The target is a DUF4352 domain-containing protein from Mariniflexile.

Target sequence: MANLFKCLNIISLTFLLSSSCFYGQNPDFKNLDVQILKVEDRYSIPQGSHAILSSRGSFKMIQLVIKNTGKPPINLNFKNVFALDKLGNRYPIYFLKPFPKKKKKLKGNRNLKKTLYFDFPHNHEPVMILIEDRKFQLYF

Starting minibinder sequence: MERIFRIRVRLYEKYVGGELRKILIISLEENGEVVYTLRFTRFDPEDEEDREIIANFLELIARRIAQ

Predicted complex (target, then binder):
């Protein structure tokens, strides 16, 4: 009995510490605001000027504007951007326009327009977009 | 159900307007059905953007197979 409680407490503490480190220590993204311009289905996606990716209709295109409503610059890493379905599954960006070569520093009171492409091969629908630690609804 | 994957790669060259161009086609098939196709009409293996496009496609394939 006591050993089982000790094991459960250790596991719970580890989980709580990991969660706190991820979400409770990153205020840099509080000033992010997102405006969703367009959400559409896609069967093919241009890949640069001379390539095209095709699928059986599983791609979603999400066009949005990311705003920094504060003064400090915000460092965005698009590897930390996901679409979410209603079950909470995370879908990374497959392709985006403009095509970035590096992380993006978004200065205060500036906007960044992006077109993001996601693959949803099992008829899952996106309902939210996760940018760093912030969640935004795709539909209102 | 059993999931059988096939990756097909076709690379060939043709002249277009006196220039030799490389055509690269990469496909993923699952159970005999094409799931994804990446097609280049002017592939350049020395182009960083073309290599990044392939790398992104390979990640897409890996994620599909791992599902």
């Amino acid at each position: 009995m006591a050993n089982l409680f000790k094991c459960l407490n250790i596991i719970s503490l580890t989980f709580l510490l990991s969660s706190s480190c991820f979400y409770g220590q990153n205020p840099d993204f509080k000033n992010l605001d997102v405006q969703i311009l367009k959400v559409e289905d896609r069967y093919s996606i241009p890949q640069g000027s001379h390539a095209i990716l095709s699928s059986r209709g599983s791609f979603k295109m999400i066009q949005l504007v990311i705003k920094n409503t504060g003064k400090p610059p915000i460092n965005l890493n698009f590897k930390n951007v996901f679409a979410l379905d209603k079950l909470g599954n995370r879908y990374p960006i497959y392709f985006l326009k403009p095509f970035p070569k590096k992380k993006k520093k978004l200065k205060g009171n500036r906007n960044l327009k992006k077109t993001l492409y996601f693959d949803f091969p099992h008829n899952h629908e996106p309902v939210m977009i996760l940018i760093e630690d912030r969640k935004f609804q795709l539909y209102f | 159900m059993e999931r059988i994957f096939r990756i097909r790669v076709r690379l060939y060259e043709k002249y277009v307007g006196g220039e030799l161009r490389k055509i690269l086609i990469i496909s993923l098939e699952e159970n005999g059905e094409v799931v994804y196709t990446l097609r280049f009409t002017r592939f350049d293996p020395e182009d960083e953007e073309d290599r990044e496009i392939i790398a992104n496609f390979l990640e897409l394939i890996a994620r599909r197979i791992a599902q």

All structures and outcomes here are computed predictions, and none has been confirmed by experiment.

## Design 1

The starting binder receives T41V/D50Y/L60E, and predicted binding becomes much weaker. Originally, binder T41 and D50 hydrogen-bond to target H50, while L60, on the binder's helix, rests against target L53, Y94 and D119. The variant cannot be placed reliably, so its contacts are unknown. A glutamate beside hydrophobic residues and an aspartate is a plausible liability, but the mutations are not tested separately. The starting binder remains the current lead.

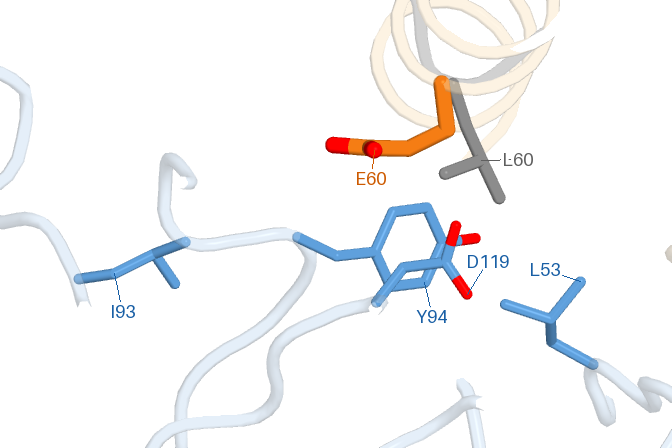
L60E, overlaid on the earlier pose, with the old side chain in gray, the new one in orange and target L53, I93, Y94 and D119 in blue. In every panel, a dashed line is a polar contact in that particular model; a bond that most other predictions lack is treated as absent in the text.

## Design 2

T41S alone leaves predicted binding about the same, and it is not adopted. At this loop position, serine reproduces threonine's hydrogen bonds to the backbone of target H50. Both side chains carry a hydroxyl, and threonine's extra methyl appears dispensable.

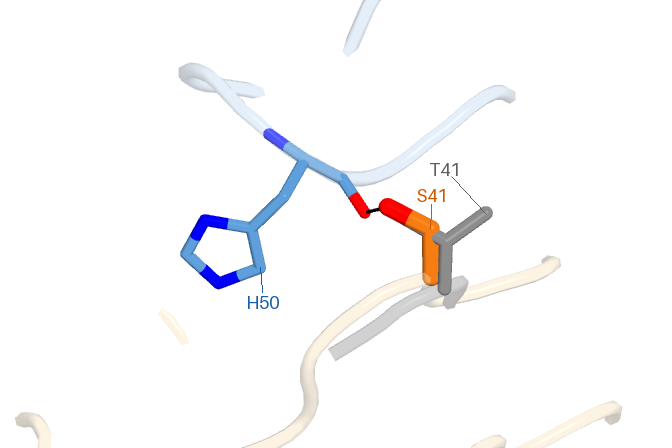
T41S beside target H50.

## Design 3

With I53E, predicted binding is much weaker, so the current lead stands. Binder I53 extends from the helix to lie against target Q47, whereas the variant has no dependable docked structure. The likely cost is putting a charge, which prefers water, where a nonpolar side chain meets the target.

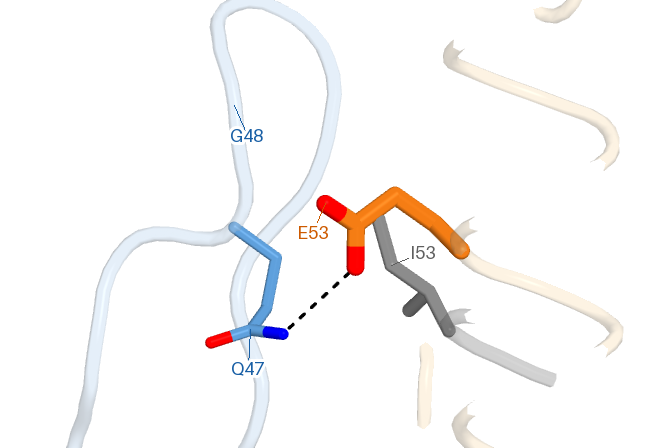
I53E with target Q47 and G48.

## Design 4

K14E makes no appreciable difference to predicted binding and is set aside. Position 14 lies on the binder's first strand, where neither lysine nor glutamate consistently reaches the target. This probably explains why even a charge reversal is tolerated.

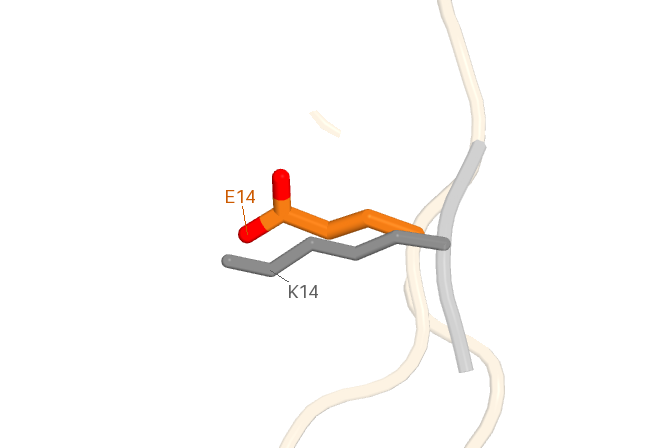
K14E, with no target residue near enough to show.

## Design 5

Predicted binding is essentially unchanged by E33D/R42H/D47N, and the current lead stays. Binder D33 retains the negative charge and the salt bridge to target R56. Binder H42 still leans on target H50, although the backbone hydrogen bond made by R42 disappears. Binder position 47 gives up only a glancing contact with that histidine, while binder I53 gains one with target F99.

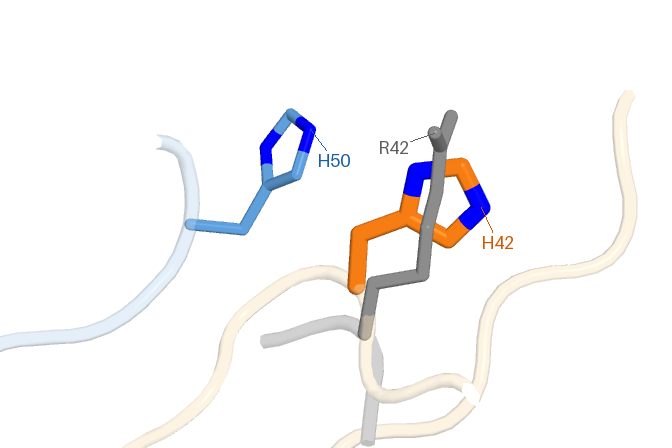
R42H next to target H50.

## Design 6

E33R/L38G/E52L gives weaker predicted binding and is discarded. In the current lead, binder E33 pairs with target R56, L38 covers target L53, and E52 touches target F99. The variant's placement is uncertain. Arginine could repel target R56, and glycine both removes a hydrophobic side chain and tends to loosen a strand, but no single mutation can be blamed.

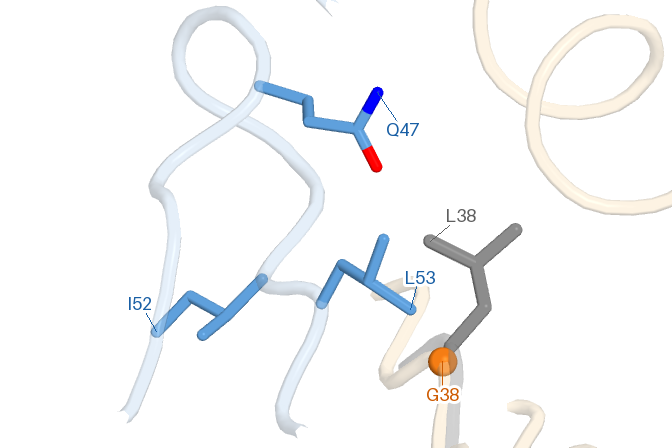
L38G with target Q47, I52 and L53.

## Design 7

The combination V35N/Y36E/L60S weakens predicted binding, leaving the current lead in place. Binder V35 only grazes the target, but Y36 lies across target S55, F59 and D119 and hydrogen-bonds to the aspartate. No trustworthy complex emerges for the variant. Plausibly, glutamate trades aromatic packing for repulsion from target D119, while serine is too small to replace binder L60 against target L53 and Y94.

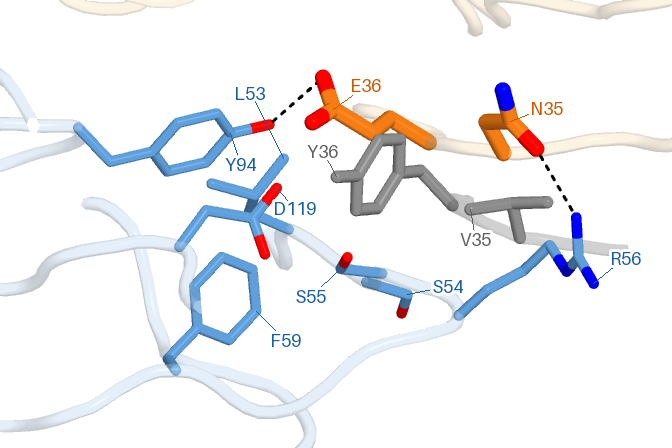
Y36E and V35N among target residues including S55, R56, F59 and D119.

## Design 8

I7V/T41S/D50S produces stronger predicted binding and becomes the current lead. Binder position 7 has no persistent target contact before or after, and S41 preserves the hydrogen bonds to target H50. Binder S50 loses the aspartate's contacts with that histidine, while binder L60 gains packing against target F59.

Since T41S alone is neutral, the gain presumably involves I7V, D50S or the combination. The contacts offer no clear explanation.

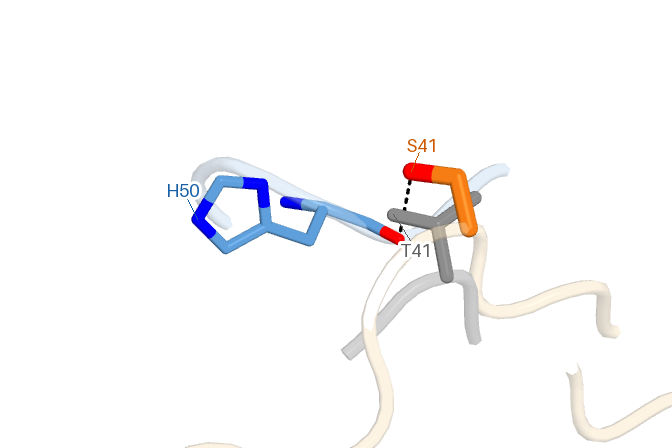
The T41S mutation and target H50.

## Design 9

Adding E49W strengthens predicted binding, and the mutation is carried forward. Glutamate at this helix position touches target F99, whereas tryptophan reaches both F95 and F99. A broad aromatic ring is a better chemical match for phenylalanines than a carboxylate is. That advantage apparently outweighs the loss of binder L60's contacts with target L53 and F59.

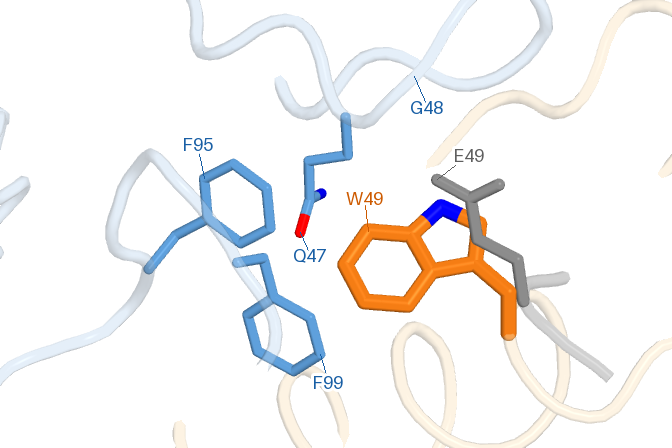
E49W with target Q47, G48, F95 and F99.

## Design 10

Predicted binding is weaker with F57W, so phenylalanine is retained. Binder F57 sits against target L53, but tryptophan merely brushes target L53 and Y94. The larger ring probably cannot settle into the same space. Extra hydrophobic surface helps only when its shape fits.

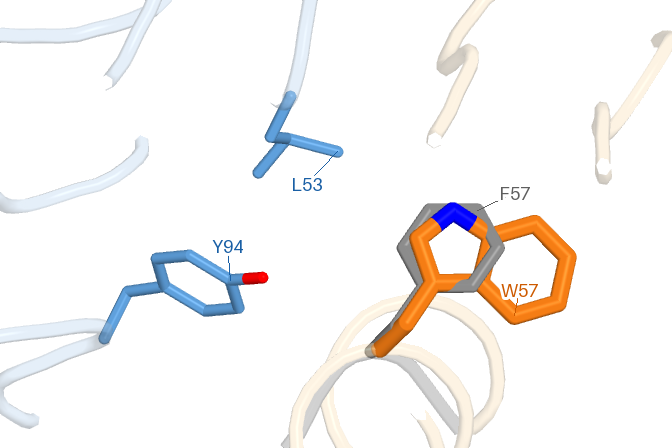
F57W near target L53 and Y94.

## Design 11

R39K/F57Y/L60Y makes predicted binding much weaker and is dropped. Binder K39 keeps the backbone hydrogen bond to target I52, and Y57 contacts target Y94 as well as L53. Binder Y60 stays against target Y94 but exchanges target D119 for I93. Contacts appear elsewhere, including a backbone hydrogen bond from binder V35 to target R56, yet binder W49 loses target F95.

The bulkier residues may shift the helix from its preferred seat, although their individual effects are unresolved. New contacts need not add up to a better interface.

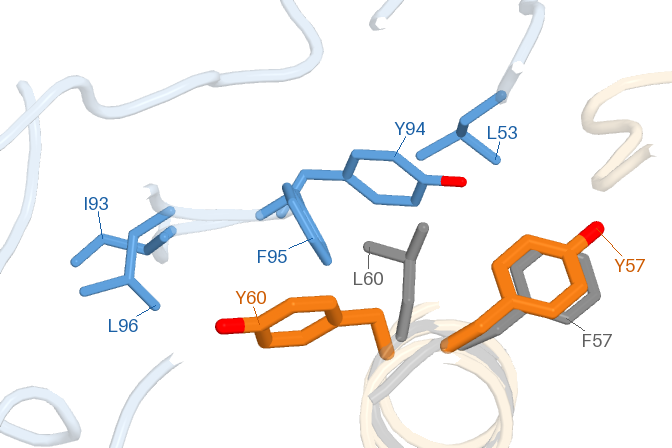
L60Y and F57Y near target L53, I93, Y94 and F95, with the old binder superimposed on the new pose.

## Design 12

With R64Y, predicted binding is stronger, giving a new current lead. Arginine, near the end of the binder's helix, only skims target P121 and H122. Tyrosine lies against the proline and hydrogen-bonds to target R56. Aromatic rings pack well on proline, and removing a positive charge near target R56 may also help.

The surrounding interface adjusts. Binder V35 meets target R56, L60 regains target L53, and the backbone of F57 hydrogen-bonds to target Y94. Binder E52 and R63 lose touch with target F99 and P92, respectively.

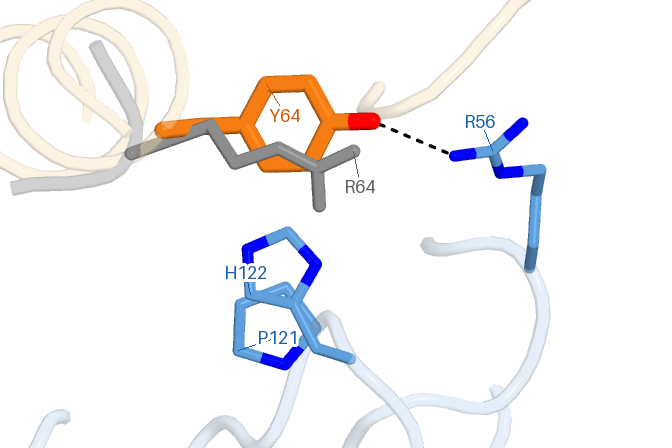
R64Y with target R56, P121 and H122.

## Design 13

Y15E/V35E/I53Y results in weaker predicted binding and is not kept. Binder position 15 makes no lasting target contact in either form. Binder E35 replaces valine's packing on target R56 with a salt bridge and a backbone hydrogen bond, and Y53 reaches target G48 in addition to Q47.

However, binder W49 loses target F95, and the hydrogen bonds from binder F57 to target Y94 and from binder Y64 to target R56 disappear. These losses may outweigh the local gains, perhaps because Y53 crowds its helix neighbor W49.

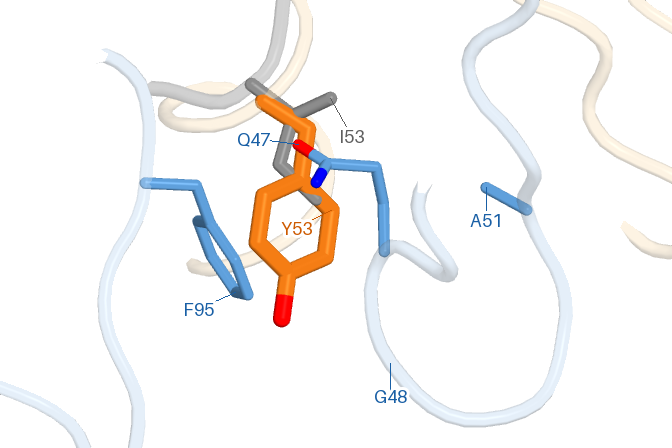
I53Y with target Q47, G48, A51 and F95.

## Design 14

Predicted binding is much weaker after S41N/W49E/Y64R, and the current lead holds. Binder N41 keeps its backbone pairing with target H50 but lacks serine's side-chain hydrogen bond. Binder E49 touches target F99 without F95, and R64 loses the bond to target R56 and scarcely reaches P121. Reversing two individually favorable mutations probably explains much of the decline, leaving the share of S41N unknown.

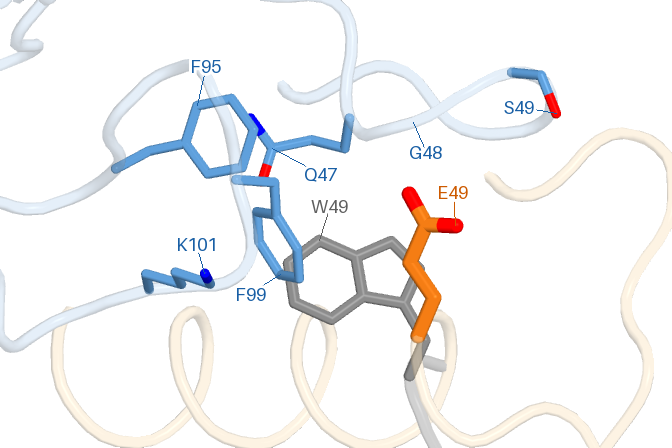
W49E among target residues including Q47, G48, F95 and F99.

## Design 15

L38F has little effect on predicted binding, so leucine stays. From the binder's third strand, phenylalanine keeps the contact with target L53 and adds A51. Elsewhere, contacts form with target P92 and H122, but binder V35 and I53 lose their packing and F57 its hydrogen bond. The gains and losses seem to cancel.

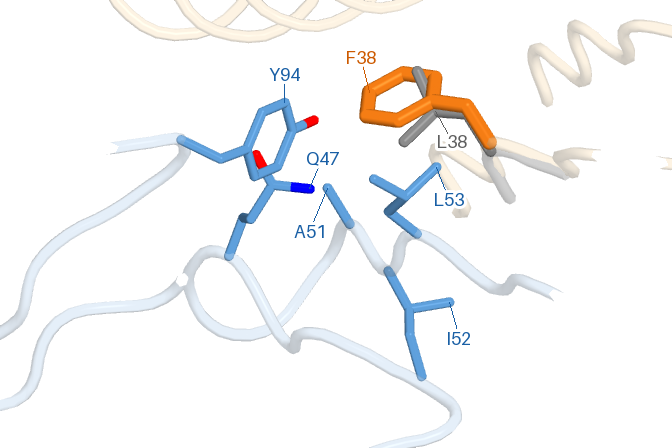
L38F with target Q47, A51, I52, L53 and Y94.

## Design 16

E13F/E52Y/I53V yields stronger predicted binding and takes over as the current lead. Binder position 13 has no regular target contact as either residue. Binder Y52 lies against target F99, which E52 no longer reaches in the previous lead, and V53 preserves the contact with target Q47. Binder W49 now also rests on target Q47 and G48 and hydrogen-bonds to the Q47 backbone.

Tyrosine may extend the aromatic cluster while the smaller valine lets tryptophan settle, but no variant separates these contributions.

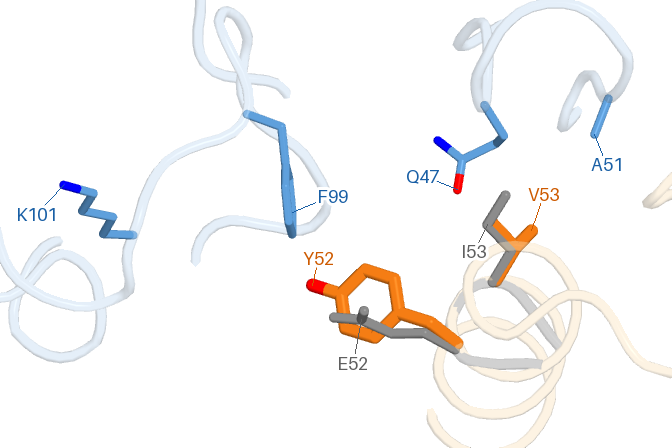
I53V and E52Y with target Q47, A51, F99 and K101.

## Design 17

With V35I/N56L/F57Y, predicted binding stays about level, and the mutations are not adopted. Each binder position keeps its packing partner: target R56, Y94 and L53, respectively. The backbone hydrogen bond from position 57 to target Y94 is lost, as are the contacts of binder W49 with target G48 and binder L60 with target L53. Tolerance of F57Y here suggests that it is not the sole cause of the decline in design 11.

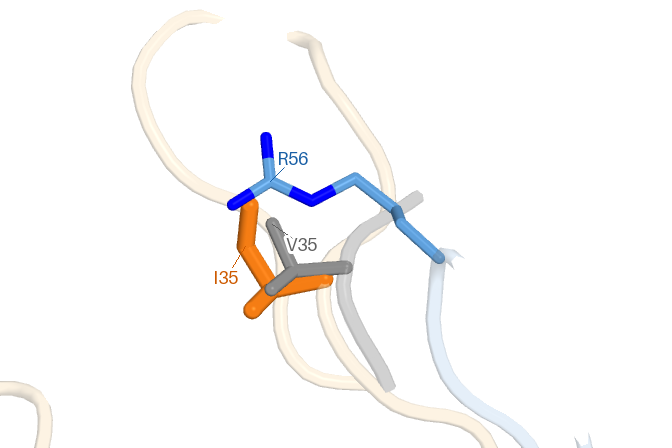
V35I beside target R56.

## What the target wants from a binder

Design 16 is the best overall, with much stronger predicted binding than the starting binder. It carries I7V/E13F/T41S/E49W/D50S/E52Y/I53V/R64Y.

Final sequence: MERIFRVRVRLYFKYVGGELRKILIISLEENGEVVYTLRFSRFDPEDEWSRYVIANFLELIARYIAQ

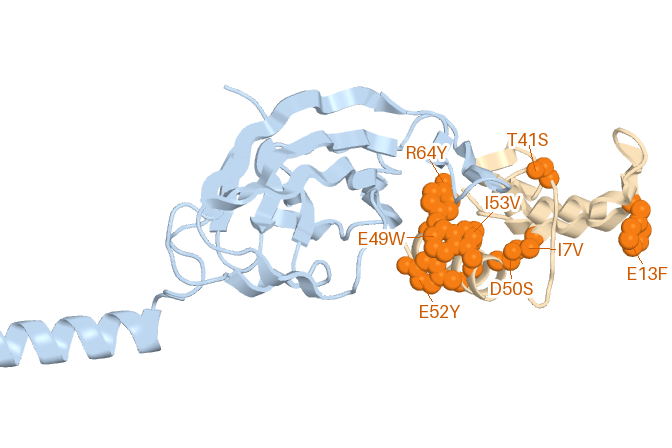
The final complex, with the target in pale blue, the binder in pale orange and side chains that differ from the start as orange spheres.

The predictions favor a binder that pairs its backbone with the target's strand and lays a helix alongside. Binder positions 37, 39 and 41 make backbone hydrogen bonds to target S54, I52 and H50, with serine or threonine equally suitable at 41. The best models also keep an acid at 33 for target R56, tyrosine at 36 for target F59 and D119, and a hydrophobic residue at 38 for target L53.

On the helix, the clearest predicted gains come from tryptophan at 49, against target F95 and F99, and tyrosine at 64, against target P121 and R56. Tyrosine at 52 and valine at 53 are favored as part of a combination. Phenylalanine at 57 and leucine at 60 suit the surface around target L53 and Y94.

The predictions argue directly against glutamate at binder position 53 and tryptophan at 57. Less certainly, because the mutations come in groups, they disfavor reversing the charge at 33, removing the ring at 36 or the side chain at 38, placing tyrosine at 53, and making position 60 charged, small or bulky.